Engineer: A phenylalanine on a loop marks this site on the target, a TIGR03067 domain-containing protein from Sneathiella.

The target sequence is MNVLTSPDTQSLQGTWRVETATVQGKTIAPVIGQHLSFNGDHFRIDKDGSQVFGGRYSLSNGSDPLQIDFEQTESDFMSGHWRGIYKVSDEKLTISDNARDTSLPRPTGFSEGENENCILIQYRRVAD

The starting 80-residue minibinder is MKKVKILIIDLEDGDEYEIETKEEAKEVLKKLFGKKRNFPFAELSYEDENGKIRYDQFYGFFKINEDAKKLIKFVFKKAE

Computed backbone of the complex, before any changes:
């Protein structure tokens, strides 16, 4: 109900560049430098100007850690519901989610023991 | 004109595979199927009609027999 009016929804708006991305401490080099963009309730992921994923997202209200869900529907090959957690400030965004395997549970925290072997991604905000 | 590459990274052990032909794809998929555990991330890159490089990405576990067949069919259909 309140995802579009959440203060974090406003904090997420704009474009974020991947600085690090790991699974079990191992880097996923092809995704470093990609952009994640939020516009209203829509997200898209771009590499070198080419959209690789997109769809809608939603945020939890009042959870700890805060939760984010992605409904990925904008790929020729795949669709899926990714369950994650996030933290955000003006310049940094951290997400851990189960995009690598949607049968994995949502992470309960960002450390290796807490993230259920989910992807851990750190972003920096892209200036306009 | 059309250049097609598939990059597969097995996130279980960090092995990387670069595929440019159907024969290479078959060999790489046999290796992944032979592993007790694997967790592929795959990226398709190709050159469009204007020379711009485009990308598709595939997250999650691909079951070797089904998801691999879909990937191969998708990749080589795009190259045609």
């Amino acid at each position: 109900m309140n995802v579009l009016t959440s203060p974090d929804t406003q904090s997420l708006q704009g474009t974020w560049r991947v600085e690090t991305a790991t699974v079990q401490g191992k880097t996923i080099a092809p995704v470093i430098g990609q952009h994640l963009s939020f516009n209203g309730d829509h997200f898209r992921i771009d590499k070198d100007g080419s959209q690789v994923f997109g769809g809608r997202y939603s945020l939890s209200n009042g959870s700890d850690p805060l939760q984010i869900d992605f409904e990925q529907t904008e790929s020729d090959f795949m669709s899926g519901h990714w369950r994650g957690i996030y933290k955000v400030s003006d310049e940094k965004l951290t997400i851990s989610d189960n995009a690598r395997d949607t049968s994995l549970p949502r992470p309960t925290g960002f450390s290796e023991g807490e993230n259920e072997n989910c992807i851990l991604i750190q972003y920096r905000r892209v200036a306009d | 004109m059309k250049k097609v590459k598939i990059l597969i990274i097995d996130l279980e052990d960090g092995d990387e595979y670069e595929i440019e032909t159907k024969e290479e794809a078959k060999e790489v998929l046999k290796k992944l199927f032979g592993k007790k555990r694997n967790f592929p991330f795959a990226e398709l890159s190709y050159e469009d009609e204007n020379g711009k490089i485009r990308y598709d990405q595939f997250y999650g576990f691909f079951k070797i027999n089904e998801d691999a067949k879909k990937l191969i069919k998708f990749v080589f259909k795009k190259a045609e």

Analyst: All structures and binding effects here are computed, so experiments could show something different. Each round makes substitutions in the binder and is compared with the baseline, the best design so far.

Engineer: Say whether p.Tyr59Met + p.Leu71Ile hurts or helps binding.

Analyst: It is predicted to hurt greatly. Binder Tyr59 lay against target Val31, Phe53, Trp82, Ala99 and Ile119, while binder Leu71, in the second helix, met target Phe77. The variant cannot be placed reliably, so neither substitution can be singled out.

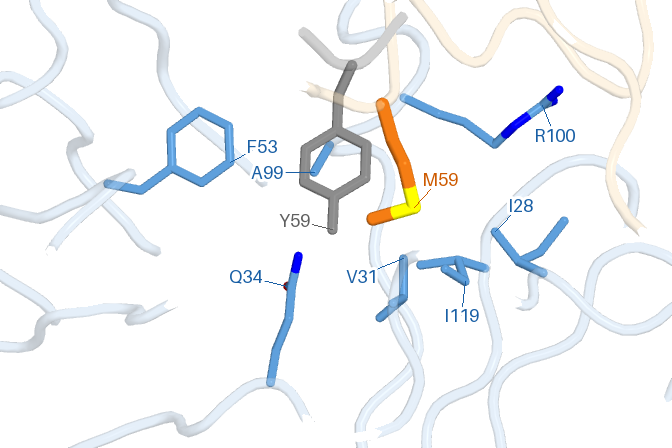
Close-up of p.Tyr59Met, with the old side chain gray, the new one orange, and target residues including Val31, Phe53 and Ile119 blue. These views use one predicted model apiece and draw its polar contacts as dashes; a bond that most other predictions lack is treated as absent in the text.

Engineer: Would you expect p.Pro40Val + p.Tyr59Met + p.Lys63Glu to destabilise the complex?

Analyst: No, it is predicted to be stabilised, and this becomes the baseline. Binder Met59 contacts target Val23, Arg100 and Ile119, and binder Tyr46 replaces Phe58 against target Phe77. Binder positions 40 and 63 make no lasting contact before or after. Valine may suit the third strand better than proline, but the credit belongs to the combination.

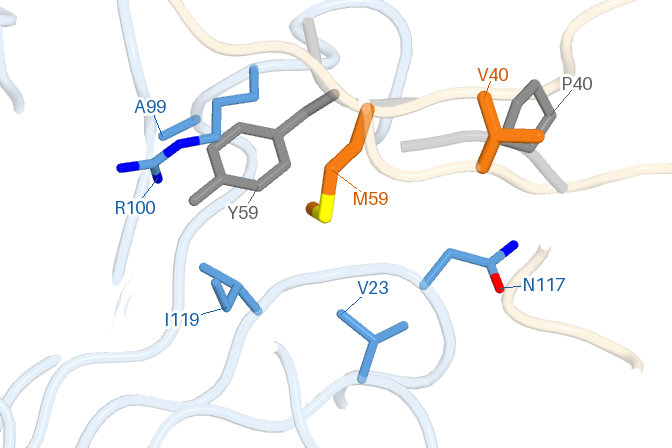
Overlay of p.Tyr59Met + p.Pro40Val, with target Val23, Arg100 and Ile119.

Engineer: Does p.Phe39Asp + p.Phe41His + p.Asp56Ile improve binding?

Analyst: No, predicted binding is far worse. The binder shifts, and its position 39 leaves target Val23 and Asn117. Its His41 keeps target Ile28 and hydrogen-bonds to Arg100, but loses Pro30 and Val31. Its Ile56 still touches target Phe77 without aspartate's hydrogen bonds. Polar replacements for the phenylalanines probably cover the nonpolar surface poorly.

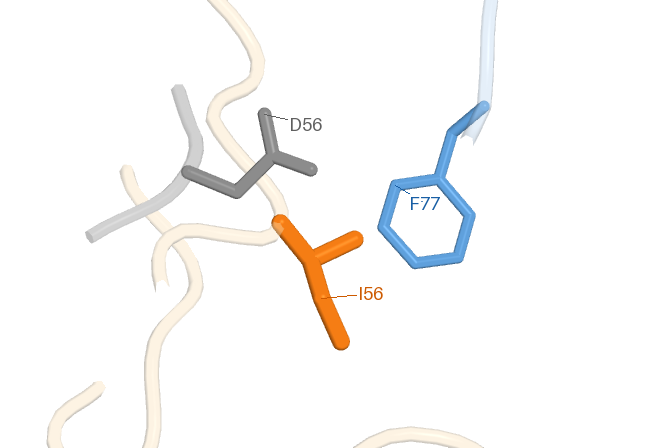
Overlay of p.Asp56Ile, with target Phe77.

Engineer: Is p.Glu12Gln + p.Tyr46His + p.Asp56Arg bad news for binding?

Analyst: Neither good nor bad, by prediction, so the baseline stays. Binder His46 loses tyrosine's contacts with target Asp76 and Phe77, while binder Arg56 reaches both, forming a salt bridge with Asp76. Binder position 12 remains peripheral. Gains and losses may cancel as the binder shifts.

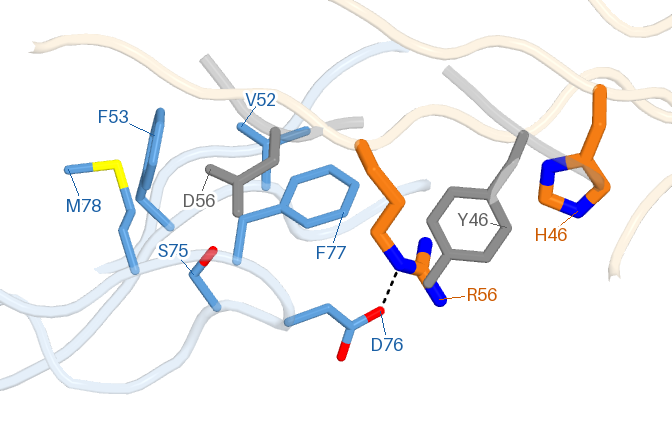
Close-up of p.Asp56Arg + p.Tyr46His, with target Asp76 and Phe77.

Engineer: Does p.Lys52Asn + p.Asn65Gln hurt or help?

Analyst: It hurts modelled binding. Binder Lys52, on the fourth strand, hydrogen-bonded to the backbone of target Gly49 and touched Ser50. Asparagine does neither, perhaps because it is shorter, and binder Tyr55 loses target Asp48 as the binder moves. Binder position 65 stays off the interface.

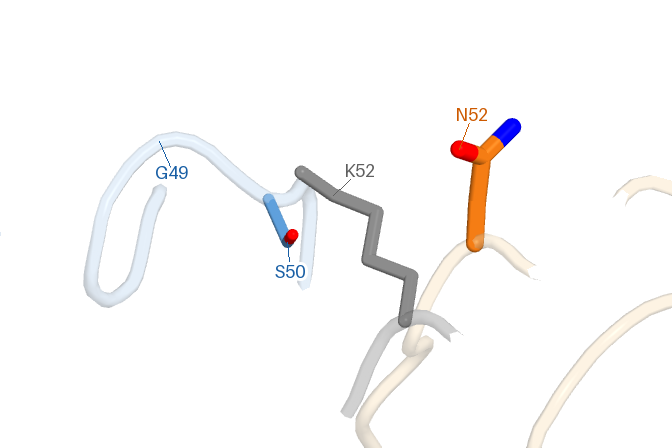
Close-up of p.Lys52Asn, with target Gly49 and Ser50.

Engineer: Would you expect p.Phe58Leu + p.Leu71Tyr to destabilise the complex?

Analyst: Yes, a less stable complex is expected. Binder position 58 trades a glancing contact with target Arg100 for Met78, but binder Tyr71 loses leucine's contact with target Phe77. The salt bridge from binder Arg54 to target Asp76 also goes. The bulkier tyrosine may fit poorly, though its effect is not isolated.

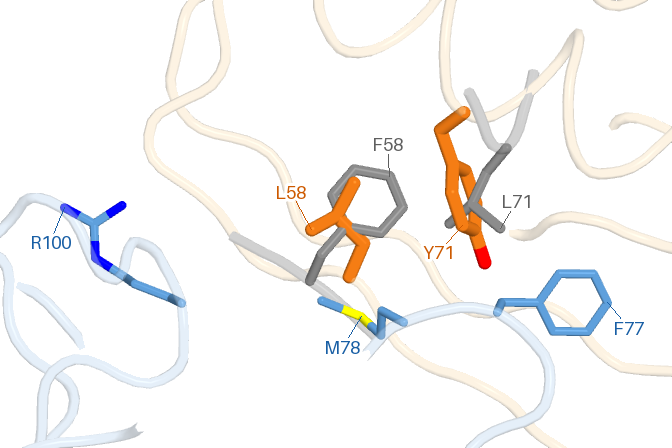
Close-up of p.Phe58Leu + p.Leu71Tyr, with target Phe77, Met78 and Arg100.

Engineer: Does p.Glu12Asp + p.Tyr46Asp + p.Lys52Pro improve binding?

Analyst: No, computed binding is much worse, with no dependable arrangement of the complex. Binder Glu12 only grazed target Lys26, but binder Tyr46 hydrogen-bonded to target Asp76, which an aspartate could repel. Proline at binder position 52 cannot reproduce lysine's bond to target Gly49 and may distort the strand.

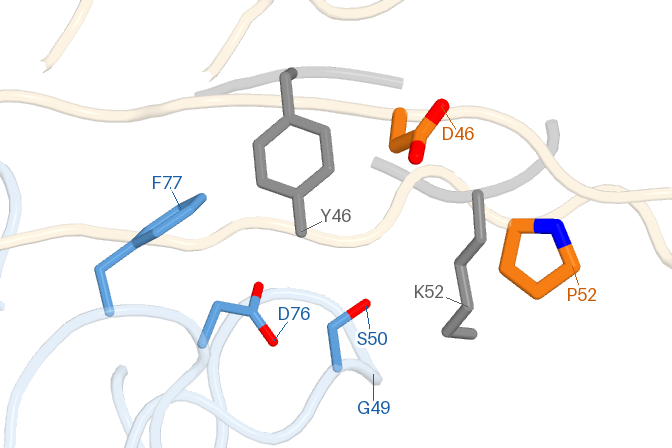
Overlay of p.Tyr46Asp + p.Lys52Pro, with target Gly49, Ser50, Asp76 and Phe77.

Engineer: Is p.Leu11Val + p.Phe41Gln + p.Ile53Asp bad news?

Analyst: Yes, very bad news for predicted binding, and the new contacts are uncertain. Binder Leu11 and Phe41 together covered target Val23, Ile28, Pro30 and Val31, while binder Ile53 made a backbone hydrogen bond with target Ser50. Smaller or polar side chains plausibly leave that hydrophobic patch poorly covered.

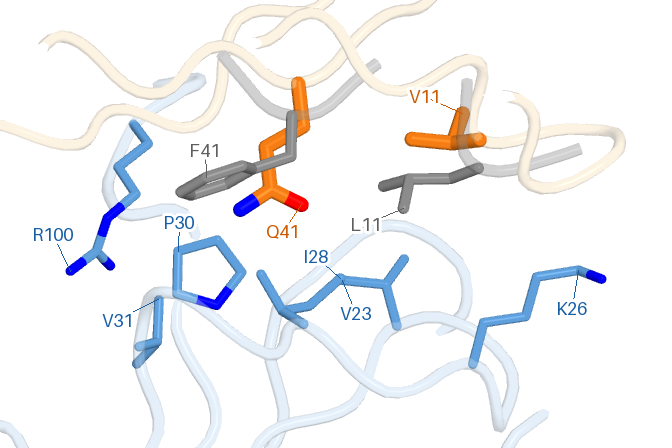
Overlay of p.Leu11Val + p.Phe41Gln, with target Val23, Ile28, Pro30 and Val31.

Engineer: Say whether p.Met59Asp + p.Gly60Tyr hurts or helps.

Analyst: It hurts badly in the prediction. Binder Asp59 gains a salt bridge and a hydrogen bond with target Arg100, but gives up methionine's contacts with Val23 and Ile119. Binder position 60 has no stable contact either way. The new charge pair may not repay the lost hydrophobic packing, and tyrosine may restrict the backbone more than glycine did.

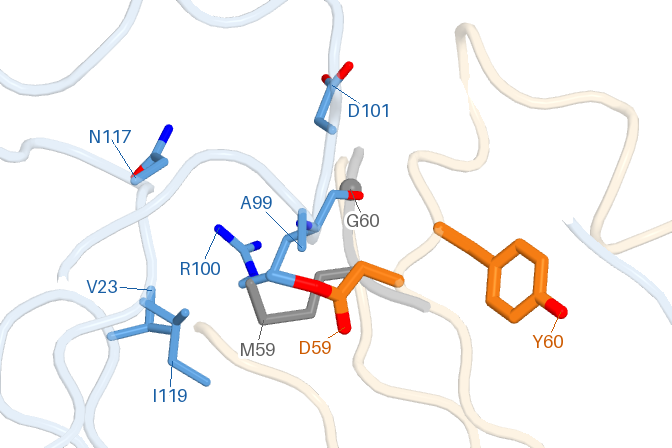
Close-up of p.Met59Asp + p.Gly60Tyr, with target Val23, Arg100 and Ile119.

Engineer: Would you expect p.Phe33Lys + p.Lys78Leu to destabilise the complex?

Analyst: No, the modelled complex is stabilised, and both substitutions join the baseline. In the binder's second helix, Leu78 rests against target Phe77, where lysine had no lasting contact. A nonpolar side chain plausibly suits that ring. However, binder loop position 33 changes too, though it stays off the interface, and the binder repositions, its Leu7 gaining target Ile28 and its Tyr46 losing the bond to target Asp76.

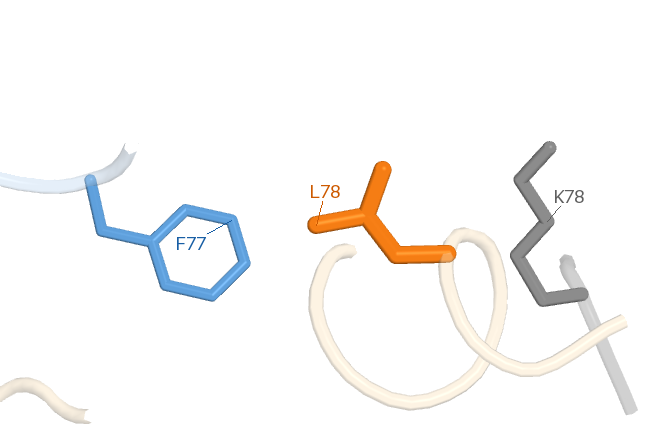
Overlay of p.Lys78Leu, with target Phe77.

Engineer: Does p.Phe39Met + p.Lys52Ser + p.Gln57Ile improve binding?

Analyst: No, it makes predicted binding far worse. Binder Met39 keeps target Val23 and Ile28 but exchanges Ile119 for Arg100, and binder Ser52 loses target Ser50. Binder Ile57 still meets target Val52 and Phe53, yet cannot make glutamine's hydrogen bond to Gln34, suggesting that packing alone may be insufficient there.

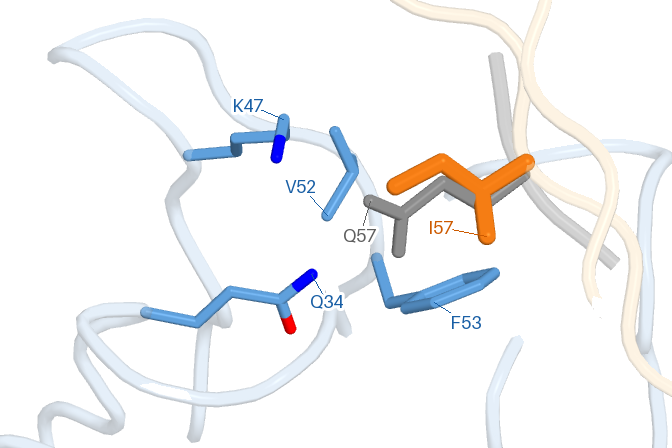
Close-up of p.Gln57Ile, with target Gln34, Val52 and Phe53.

Engineer: Is p.Leu44Val + p.Arg54Glu + p.Phe62Ala bad news for binding?

Analyst: Yes, computed binding suffers greatly. The original residues only brushed target Phe77, Ser50 and Arg100, respectively, and their replacements hold no contact as the binder shifts. Such small losses do not explain so large an effect.

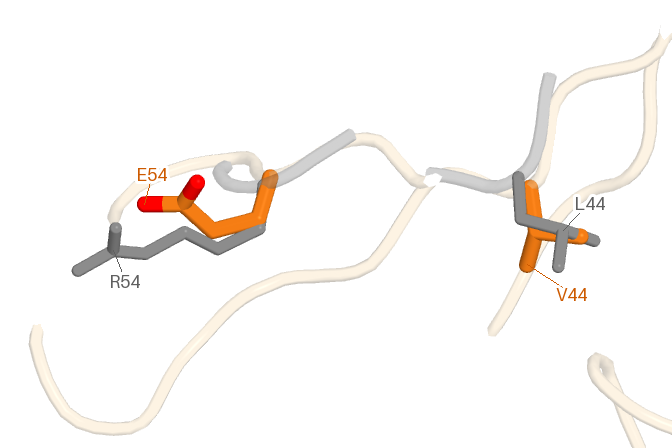
Overlay of p.Arg54Glu + p.Leu44Val, with no target residue near enough to draw.

Engineer: Does p.Glu43Arg + p.Leu44Ala + p.Gln57Met hurt or help?

Analyst: It is predicted to hurt severely, leaving the binder's placement unresolved. Binder Glu43 formed a salt bridge with target Lys47, which arginine would probably repel. Binder Met57 lacks the amide that bonded to target Gln34, while binder Leu44 had little contact to lose.

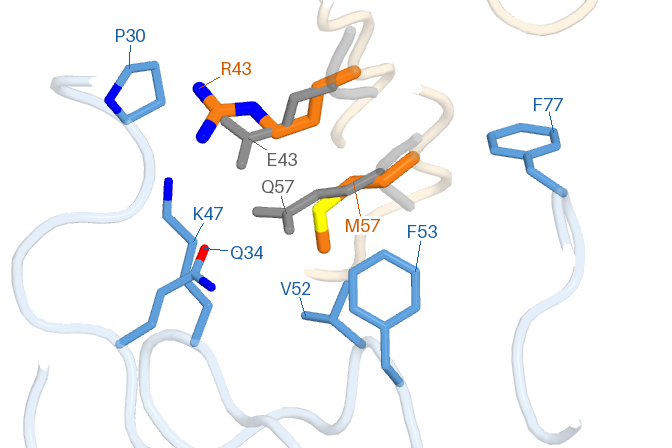
Overlay of p.Gln57Met + p.Glu43Arg, with target Gln34, Lys47 and Phe53.

Engineer: Would you expect p.Arg37Lys + p.Phe39Pro to destabilise the complex?

Analyst: Yes, strong destabilisation is predicted. Binder Phe39 covered target Val23, Ile28 and Ile119, whereas proline meets only Arg100 in a shifted complex. Binder loop position 37 loses faint contacts with target Gln24 and Glu116. Proline may both uncover the hydrophobic patch and disturb the third strand.

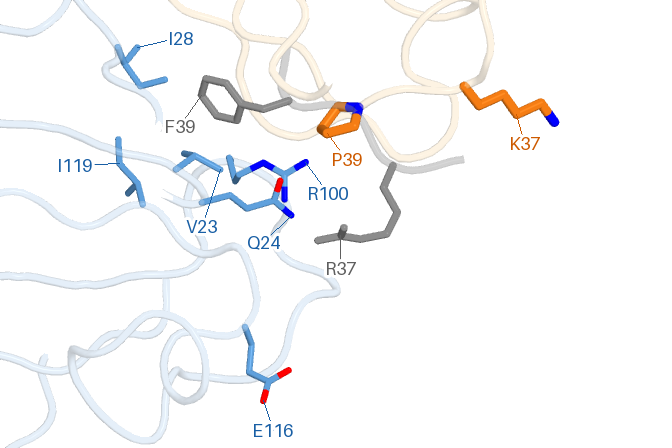
Close-up of p.Phe39Pro + p.Arg37Lys, with target Val23, Ile28, Arg100 and Ile119.

Engineer: Does p.Phe41Ile + p.Glu43His + p.Leu44Ile improve binding?

Analyst: No, modelled binding is far worse, and no trustworthy arrangement emerges. Binder Phe41 lay on target Pro30 and Val31, where isoleucine may not match a flat ring. Histidine, mostly uncharged, would forfeit binder Glu43's salt bridge with target Lys47. Binder Leu44 only skimmed target Phe77.

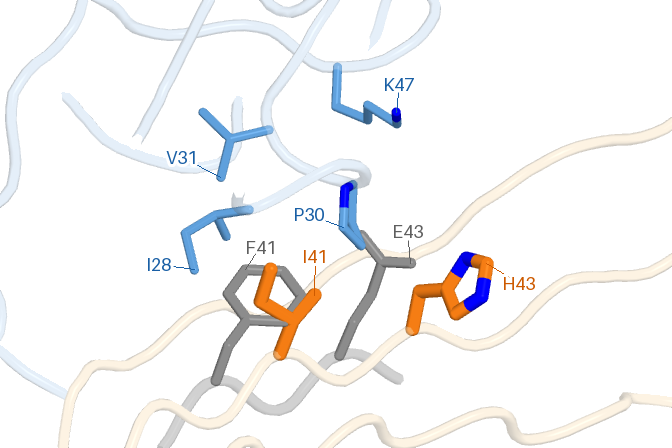
Close-up of p.Phe41Ile + p.Glu43His, with target Pro30, Val31 and Lys47.

Engineer: Is p.Glu43Asp + p.Gln57Tyr + p.Gly60Tyr bad news?

Analyst: Yes, very bad by prediction, with no reliable new contacts to inspect. Binder Asp43 keeps its charge but may fall short of target Lys47. The tyrosines could crowd target Gln34, formerly bonded to binder Gln57, and target Ala99 and Arg100, which binder Gly60 grazed.

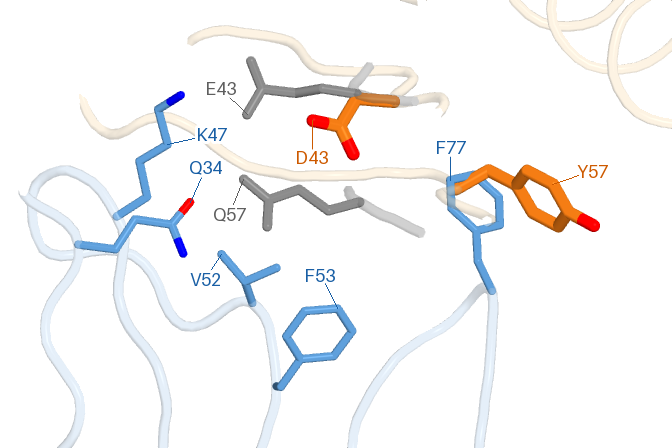
Overlay of p.Gln57Tyr + p.Glu43Asp, with target Gln34, Lys47 and Phe53.

Engineer: Which design comes out best overall?

Analyst: The one carrying p.Phe33Lys + p.Pro40Val + p.Tyr59Met + p.Lys63Glu + p.Lys78Leu. It is predicted to bind far better than the start, with a confidently modelled interface.

Its sequence is MKKVKILIIDLEDGDEYEIETKEEAKEVLKKLKGKKRNFVFAELSYEDENGKIRYDQFMGFFEINEDAKKLIKFVFKLAE

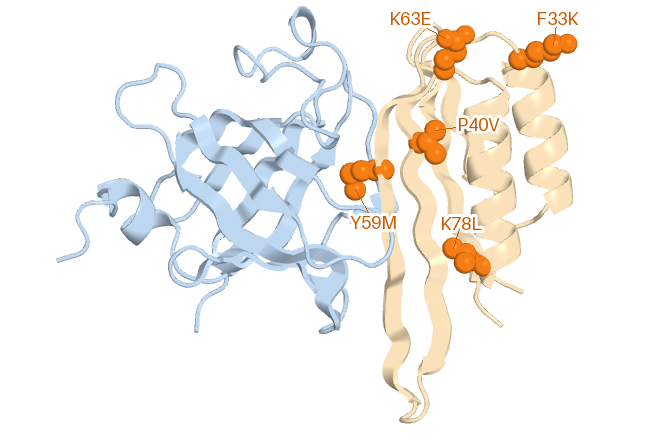
The whole final complex, with the target pale blue, the binder pale orange, and side chains that differ from the start as orange spheres.

Engineer: What does this target want from a binder?

Analyst: The predictions favor hydrophobic cover on two patches: binder Phe39 and Phe41 over target Val23, Ile28, Pro30, Val31 and Ile119, and binder Phe58 and Leu78 against target Phe77, the loop phenylalanine. Methionine suits binder position 59 in the retained combination.

They also favor specific polar partners: binder Glu43 for target Lys47, binder Gln57 for target Gln34, binder Tyr55 for target Asp48, and the long binder Lys52 beside target Ser50.

Because substitutions came in groups, individual preferences remain inferences. Still, the predictions argue against acidic residues at binder positions 39 and 59, proline at 39 or 52, tyrosine at 60, and replacing Phe41, Glu43, Gln57 or Leu71.